Nanobody variants against a putative pre-16S rRNA nuclease

The target is a putative pre-16S rRNA nuclease from a Gammaproteobacteria bacterium, possibly just one domain of it. The site lies mainly on a helix and the strands beside it, and the binder is a nanobody (VHH). All structures and effects on binding come from a model's assessment of the predicted interface, not from measurement.

Target sequence: MSSKVIIAFDFGLKHIGMAIGQEITSTAQTFHSLQANNGEPDWNILDILIKEWKPRLFVVGNPLNMDGSDSEMKKKSDKFSNLINRRYNIPVELIDERLTTREAKDRLRSAKDNLISVSADTHQISAQIILESWFSENR

Starting nanobody: EVQLVESGGGLVQPGGSLTLSCAASGFTFSDFAMAWYRQAPGKKRELVAFILRDGSTAYMKSVKGRFTISRDNAKNSVYLQMNSLRAEDTAVYYCAAIDIFSAGLYWGQGTLVTVSS

Folding the sequences together gives this model.
């Protein structure tokens, strides 16, 4: 009941986007963008976020090439997935993230065009799209 | 109806100190995590510091040891004490309230800090 929170990640080498969602409502919100050093997150920040939100599941975007083959980024993303699983003892599921960055930029551009104040960056919006995809597949 | 009003920004010399304040209303303050973010010209908004409901804190690496975030639940306020200021700390500073359940972020309008001779 209270552990119905899911956190999604858009993995990147310099930035890792985060979104958080409520399983009961199947809704996803942009959350935070972690600084990273060659894919390694700022563990102090991530630890405090996980301590506070206590998610039951991590969802990580699966950075495949457009033809579905493994990308160079996938090795580093898989390492990240293994690290957060081991560190927090929370299961990780992968979601195909092809085209999420384009959708994130489109959402950000649309918000600016409608004079809506947007604090989220493309990394956070990509993580939101990843989590929305997970909810769509797991209804 | 969440309202966050920052104050305390201004012009300060390198090496100086400044205290930012954020007055909150429209929610049960003690039930929210609070944060300060900043945005320098031409850069993305970045986290500066978090403070959790239990008082636990975390800081971005570049400000750790120089900045201190604190909260006063009786005054519905969060503060950022900034010491040993550098030119690169020049930015608009935003107070943020973080809904623990939904992770929704609520923002203030920001207060400008300029560090310059």
């Amino acid at each position: 009941m209270s552990s119905k929170v899911i956190i999604a990640f858009d993995f990147g080498l310099k930035h890792i986007g985060m979104a958080i969602g409520q399983e009961i409502t199947s809704t996803a919100q942009t959350f935070h963008s972690l600084q990273a050093n060659n894919g390694e997150p700022d563990w102090n920040i991530l630890d405090i976020l996980i301590k506070e939100w206590k998610p039951r599941l991590f969802v990580v975007g699966n950075p495949l090439n457009m033809d579905g083959s493994d990308s160079e980024m996938k090795k580093k993303s898989d390492k990240f997935s293994n690290l957060i699983n081991r560190r927090y003892n929370i299961p990780v599921e992968l979601i195909d993230e092809r085209l999420t960055t384009r959708e994130a930029k489109d959402r950000l551009r649309s918000a600016k065009d409608n004079l809506i104040s947007v604090s989220a960056d493309t990394h956070q919006i990509s993580a939101q799209i990843i989590l929305e995809s997970w909810f769509s597949e797991n209804r | 109806e969440v309202q966050l009003v920052e104050s305390g920004g201004g012009l300060v010399q390198p090496g100086g100190s400044l205290t930012l304040s954020c007055a909150a209303s429209g929610f049960t303050f003690s039930d929210f995590a609070m944060a300060w973010y900043r945005q320098a010209p031409g850069k993305k908004r970045e986290l500066v510091a978090f403070i959790l409901r239990d008082g636990s804190t975390a800081y971005m690496k570049s400000v750790k040891g120089r900045f201190t975030i604190s909260r006063d639940n009786a005054k519905n306020s969060v503060y950022l004490q900034m010491n040993s200021l550098r030119a690169e700390d020049t930015a608009v500073y935003y107070c943020a309230a973080i809904d623990i359940f939904s992770a929704g972020l609520y923002w203030g309008q920001g207060t400008l800090v300029t560090v310059s001779s």

Numbering is sequential along each chain, with no antibody scheme. The target helix presents I45, I48, L49, K51, E52 and W53, while the strands contribute I20, Q22, Q29, F31 and H32. Every mutation is in the nanobody, and each round is built on and compared with the best design so far, called the reference.

Round 1. L52S replaces a CDR2 leucine that rests against I48 and E52 on the target helix. If this mutation is made, binding is predicted to be poorer, so the starting design remains the reference. The variant cannot be placed reliably on the target, but serine probably offers too little nonpolar surface to cover target I48.

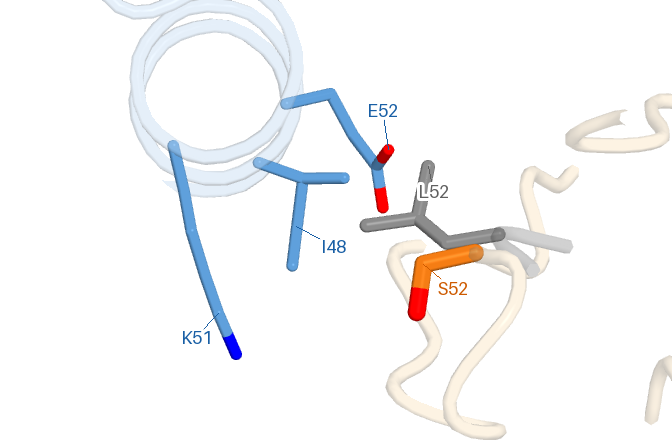
L52S near target I48, K51 and E52, with the old side chain in gray, the new one in orange and target residues in blue. Dashes in these pictures mark polar contacts in a single prediction; some don't hold up in repeat predictions, and the text doesn't count them.

Round 2. F101E, S102T and L105Q change CDR3 together. F101 makes a backbone hydrogen bond to target Q22, S102 only grazes target Q22 and Q29, and L105 just reaches target F31. In terms of predicted binding, the set is a large improvement and becomes the reference. E101 keeps the bond to Q22, T102 adds a backbone hydrogen bond to Q29, and Q105 bonds to the backbone of F31. Binder L52 also picks up target K51. Better polar pairing along the strands is a plausible reason, though no single mutation can be credited.

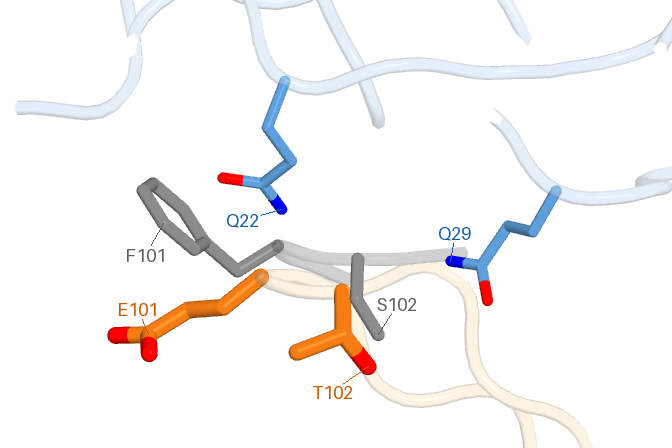
S102T and F101E with target Q22 and Q29.

Round 3. A58F, T102N and A103F span CDR2 and CDR3. A58 sits against target I45 and I48, T102 has its backbone bond to target Q29, and A103 contacts target I20 and F31. As far as modelled binding goes, the combination is strongly detrimental and is dropped. No dependable bound arrangement emerges. One or both new rings may crowd the interface, but their effects cannot be separated from the asparagine's.

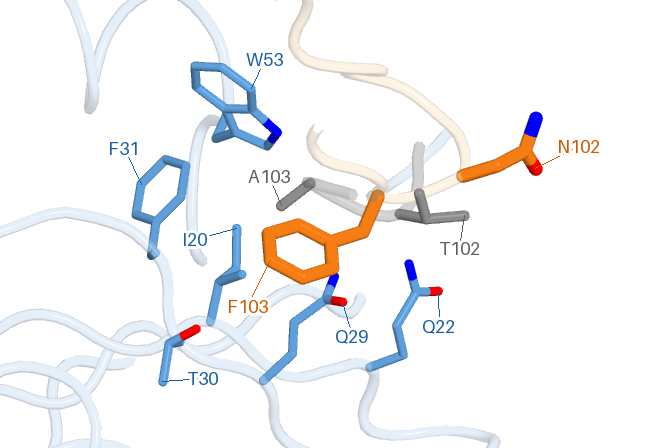
A103F and T102N, laid onto the earlier design's pose, with target I20, Q22, Q29, T30, F31 and W53.

Round 4. A33V, S56D and I100L alter one residue in each CDR. A33 brushes target W53, S56 hydrogen-bonds to target K51, and I100 lies against target E52 and W53, with a backbone hydrogen bond to the latter. With these mutations, binding is expected to be comparable, and the reference stays. V33 now contacts E52 and W53, D56 forms a salt bridge with K51, and L100 reproduces the isoleucine's contacts. The salt bridge may add little because charged groups give up favorable contact with water in order to pair.

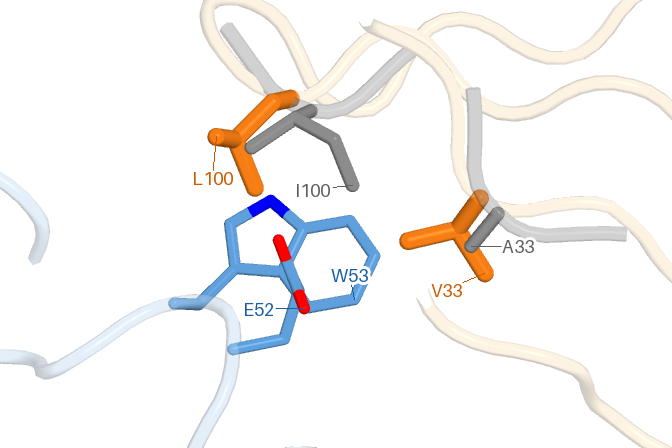
I100L and A33V with target E52 and W53.

Round 5. F50Y adds a hydroxyl to a CDR2 ring that, in the reference, nestles against target I45, I48 and L49. For predicted binding, this is a large step backward, and phenylalanine stays. Y50 touches target H32 and L49 but loses both isoleucines. Elsewhere, binder K44, A103 and Q105 gain contact with target H123, W53 and F31, respectively, without making up the loss. The hydroxyl is probably costly to bury in this hydrophobic patch and displaces the ring.

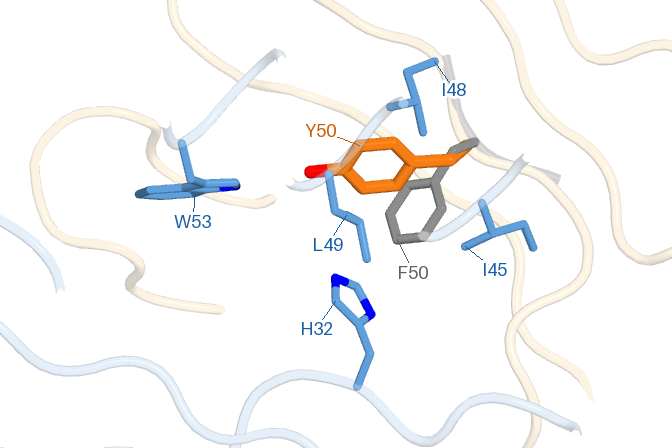
F50Y with target H32, I45, I48, L49 and W53.

Round 6. T57S removes a methyl group from a CDR2 residue that scarcely reaches target I48. As far as binding the target goes, the mutation is predicted to be neutral, and it is not carried forward. S57 is just as marginal a contact, which suggests that the methyl does little at the interface.

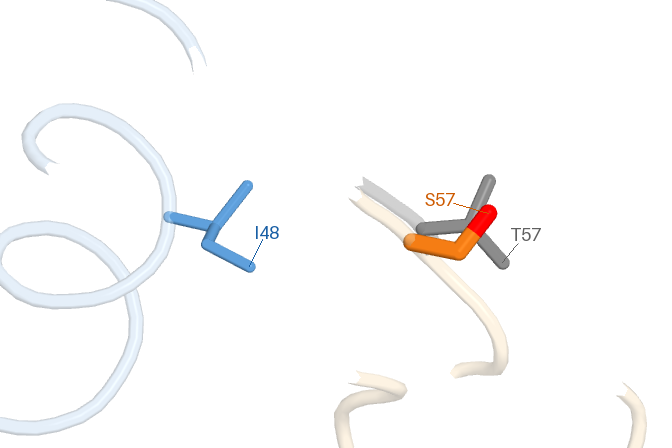
T57S with target I48.

Round 7. I100Q puts an amide in place of the CDR3 isoleucine that covers target E52 and W53 and makes a backbone hydrogen bond to W53. If it is made, binding is expected to be far poorer, so isoleucine stays. Q100 still touches E52 and bonds to its backbone, but loses W53, which binder A103 now contacts. The tryptophan seems to need a nonpolar partner at position 100, consistent with the tolerance of leucine in round 4.

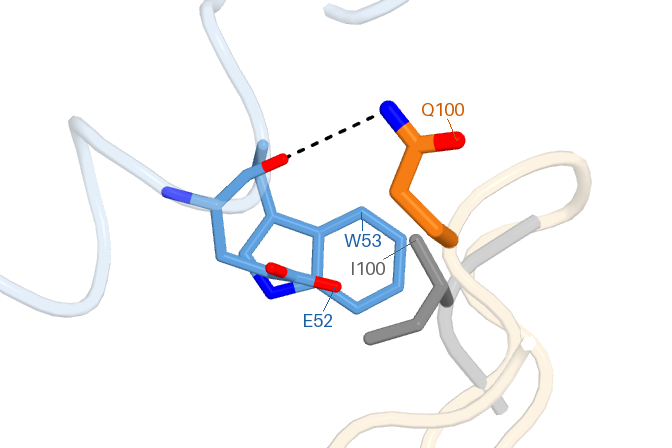
I100Q with target E52 and W53.

Round 8. T57V swaps the threonine's hydroxyl for a methyl, at the fringe of target I48. In computed binding, this is neither a gain nor a loss, and the reference is unchanged. V57 also only skims I48. With serine and valine both tolerated, this side chain probably lies too far out to matter much.

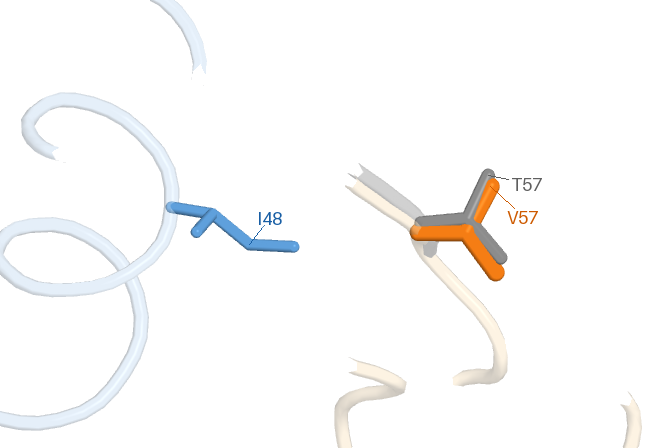
T57V with target I48.

Round 9. L52F introduces an aromatic ring where leucine fits against target I48, K51 and E52. The mutation is predicted to be highly detrimental to binding and is discarded. The model does not settle on a trustworthy complex, so the new contacts are unknown. Taken with round 1, the result suggests a size window, with serine too small and a rigid ring too bulky.

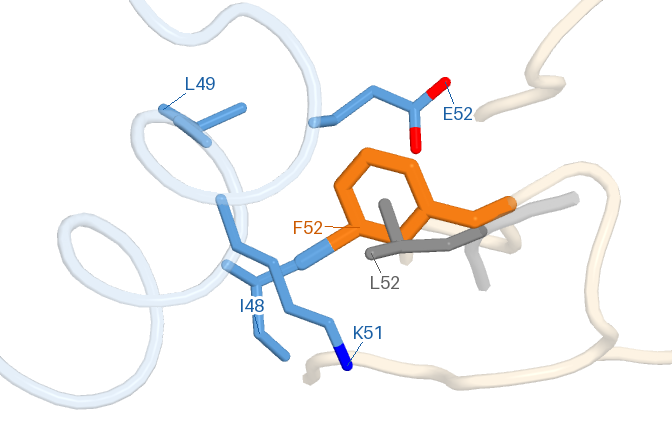
L52F with target I48, L49, K51 and E52.

Round 10. A103P places proline in CDR3, where alanine touches target I20 and F31. With proline here, modelled binding is much poorer, and the reference stands. The variant's position on the target is uncertain, so contacts cannot explain the result. Proline restricts the backbone and removes its amide hydrogen, either of which could keep the loop from lying along the target strands.

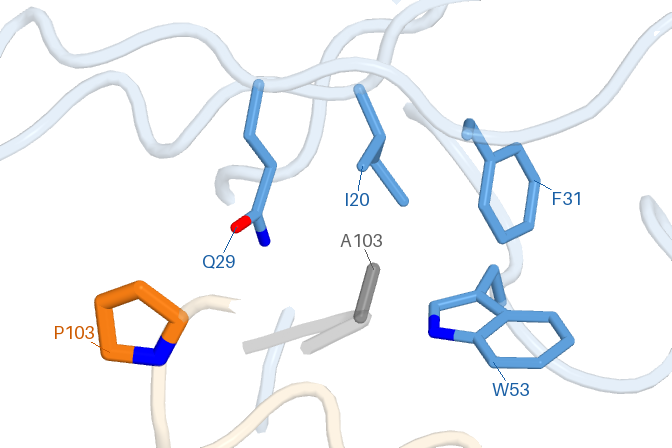
A103P, laid onto the earlier design's pose, with target I20, Q29, F31 and W53.

Round 11. I98F enlarges a CDR3 residue that leans on target W53. In terms of binding, it is a predicted improvement and becomes the reference. F98 reaches both F31 and W53 of the target. Binder A33 gains contact with target E52, binder F50 meets W53, and binder R53 adds a backbone hydrogen bond to E52. Meanwhile, T102 loses its bond to target Q29, and Q105 its bond to the F31 backbone. Fuller packing around the tryptophan appears to outweigh those losses.

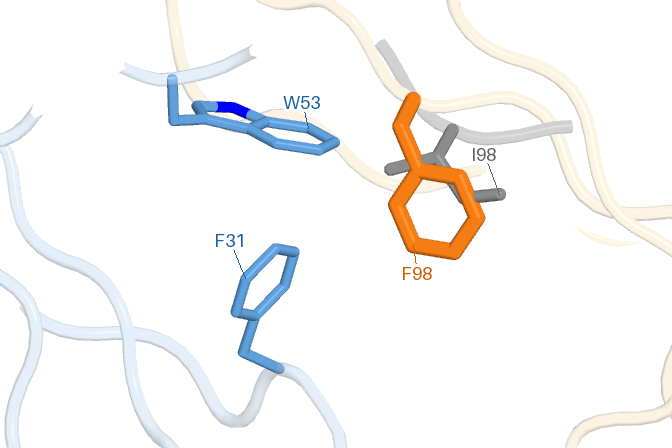
I98F with target F31 and W53.

Round 12. Q105N shortens a glutamine that now hydrogen-bonds to the backbone of target T30. As far as computed binding goes, the change is neutral, and glutamine is retained. N105 makes the same bond, while target W53 gains contact with binder A33 and loses it with binder F50. Either amide is apparently long enough to reach the strand.

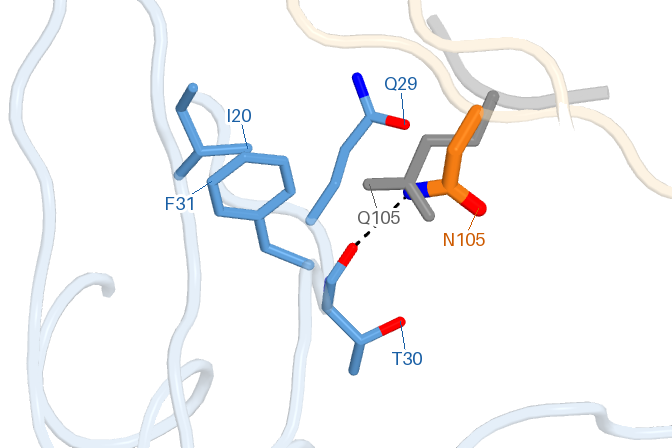
Q105N with target I20, Q29, T30 and F31.

Round 13. A58G removes the methyl group tucked against target I45 and I48. If it is made, binding is predicted to be far weaker, so alanine stays. The variant has no well-defined placement on the target. Glycine may leave a gap beside the isoleucines, make this end of CDR2 more flexible, or both.

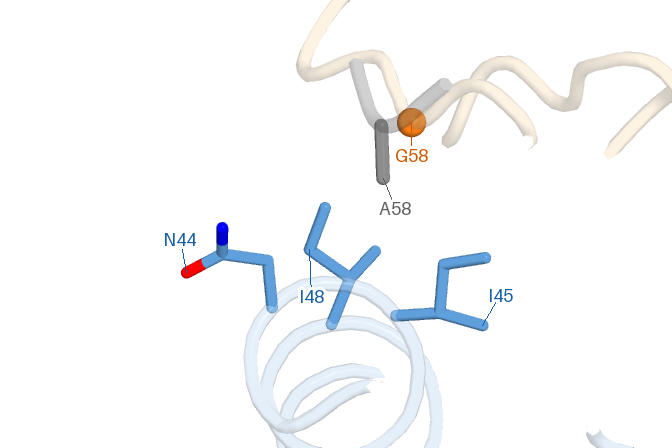
A58G with target N44, I45 and I48.

Round 14. A58E, F98I and I100L arrive together. A58 contacts target I45 and I48, F98 contacts target F31 and W53, and I100 contacts target E52 and W53. For modelled binding, the set is a major step backward and is not kept. There is no reliable complex to inspect. Undoing round 11 probably costs something, and a carboxylate beside the target's isoleucines is a further suspect, whereas I100L is tolerated in the round 4 combination. Their shares remain unresolved.

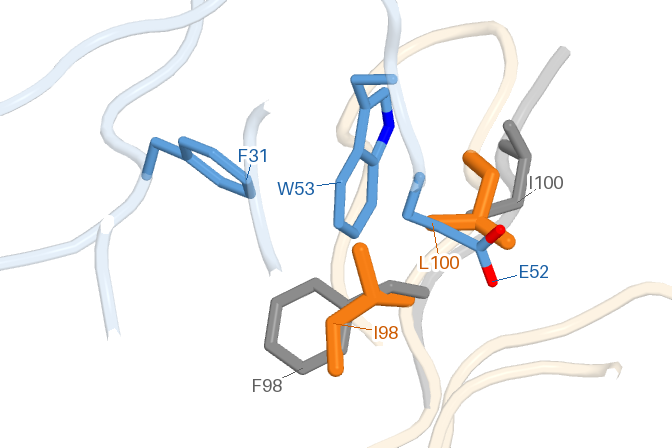
I100L and F98I, laid onto the earlier design's pose, with target F31, E52 and W53.

Round 15. A103L extends an alanine that now touches target I20 and makes a backbone hydrogen bond to target Q29. As far as predicted binding goes, it is beneficial, and this variant becomes the reference. L103 keeps both interactions and also reaches target G21 and Q22. Binder Q105 gains a hydrogen bond to Q29, while binder F98 loses target F31. Leucine likely fills unused space over the strand while preserving the backbone pairing.

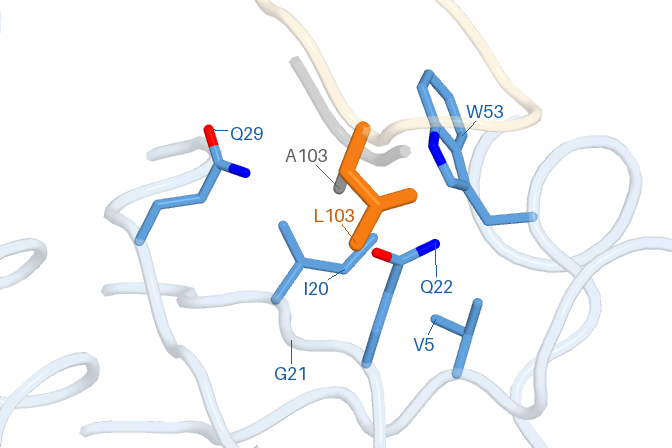
A103L with target V5, I20, G21, Q22, Q29 and W53.

Round 16. L52T is combined with E101F and T102S, which restore starting residues. L52 lies against target I48, K51 and E52. E101 touches target S2 and makes a backbone bond to target Q22, which T102 only grazes. With all three made, binding is expected to be comparable, and the reference holds. T52 keeps I48 and E52, F101 keeps the Q22 bond, S102 stays peripheral, and binder F50 gains target I48. Threonine's methyl may preserve packing that serine cannot. The result also hints that L105Q matters most in round 2, although the background differs and opposing effects could cancel.

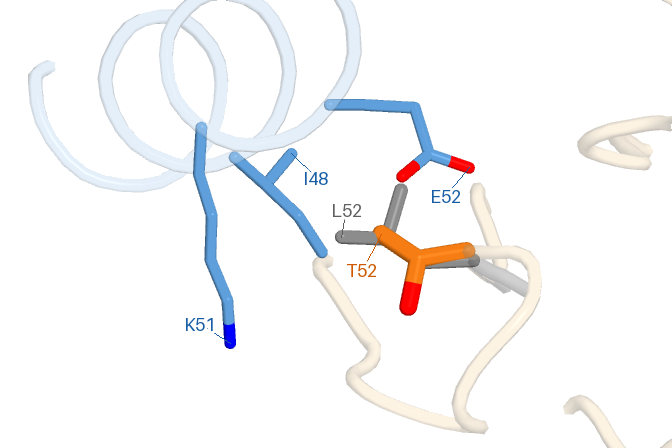
L52T with target I48, K51 and E52.

Round 17. R53N, E101R and L103V change CDR2 and CDR3. R53 engages target E52 through packing, a salt bridge and a backbone hydrogen bond, though it sits near the like charge of target K54. E101 contacts target S2 and Q22, and L103 covers target I20, G21 and Q22. In terms of predicted binding, the set is a step backward and is dropped. N53 has no consistent partner, R101 keeps only the Q22 backbone bond, and V103 loses G21 but retains the backbone bond to target Q29. Binder A33 loses E52 and binder I100 loses target W53, although binder F98 regains target F31. A looser hold around E52 is a plausible cause, but no mutation is isolated.

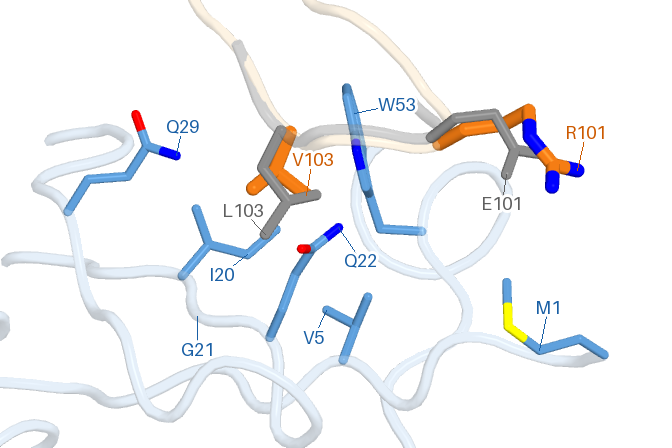
L103V and E101R with target M1, V5, I20, G21, Q22, Q29 and W53.

Round 18. A58L enlarges the alanine facing target I45 and I48. For binding the target, it is computed to be detrimental, and alanine is kept. L58 touches both isoleucines and adds target N44, but binder framework residue L47 loses its contact with I45. The larger side chain probably props the surfaces apart. Together with round 13, this suggests that a methyl is about the size the gap allows.

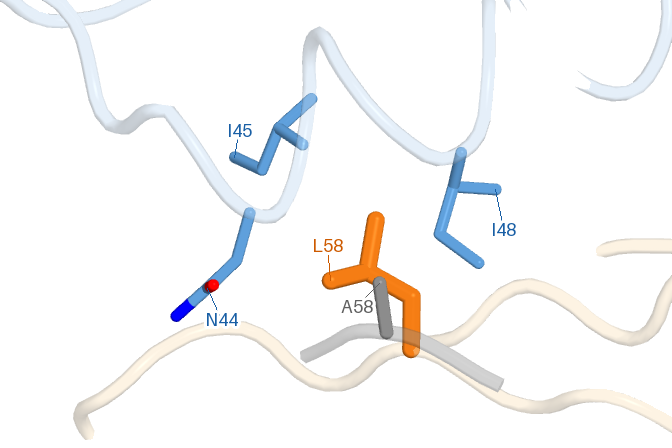
A58L with target N44, I45 and I48.

The best design overall is the one from round 15, carrying I98F, F101E, S102T, A103L and L105Q. It is predicted to bind far better than the starting nanobody, and its interface is modelled with confidence.

Final nanobody: EVQLVESGGGLVQPGGSLTLSCAASGFTFSDFAMAWYRQAPGKKRELVAFILRDGSTAYMKSVKGRFTISRDNAKNSVYLQMNSLRAEDTAVYYCAAFDIETLGQYWGQGTLVTVSS

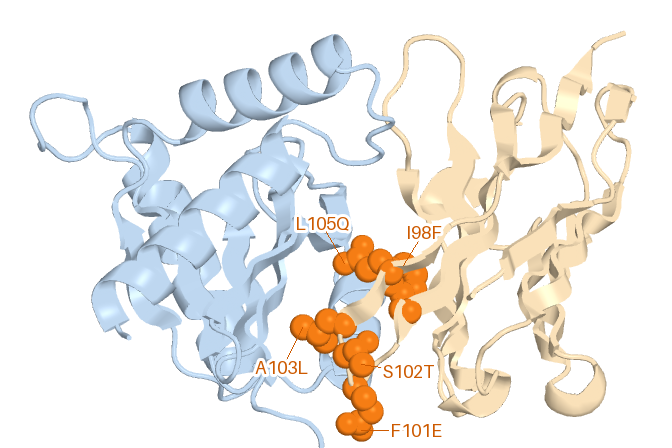
The whole final complex, with the target in pale blue, the binder in pale orange and the side chains that differ from the start as orange spheres.

On the target helix, the predictions favor closely sized nonpolar side chains from CDR2: phenylalanine at 50, alanine at 58 and leucine at 52, where threonine is tolerated in one combination. Around them, binder R53 pairs with target E52, and binder D54 and S56 with target K51. The framework also takes part, with Y37 on target H32 and K44 on target D121, though neither position is varied.

From CDR3, the predictions favor phenylalanine at 98 and an aliphatic residue at 100 against target W53, plus leucine at 103 over target I20. An amide at 105 and backbone hydrogen bonds at 101 and 103 tie the loop to the target strands. Side-chain identity seems to matter little at binder position 57 and, less certainly, at 101 and 102.

The substitutions predicted to weaken binding on their own are tyrosine at 50, serine or phenylalanine at 52, glycine or leucine at 58, glutamine at 100 and proline at 103. Extra bulk is favored at 98 and 103 in CDR3, but is best avoided where CDR2 already fits snugly against the helix.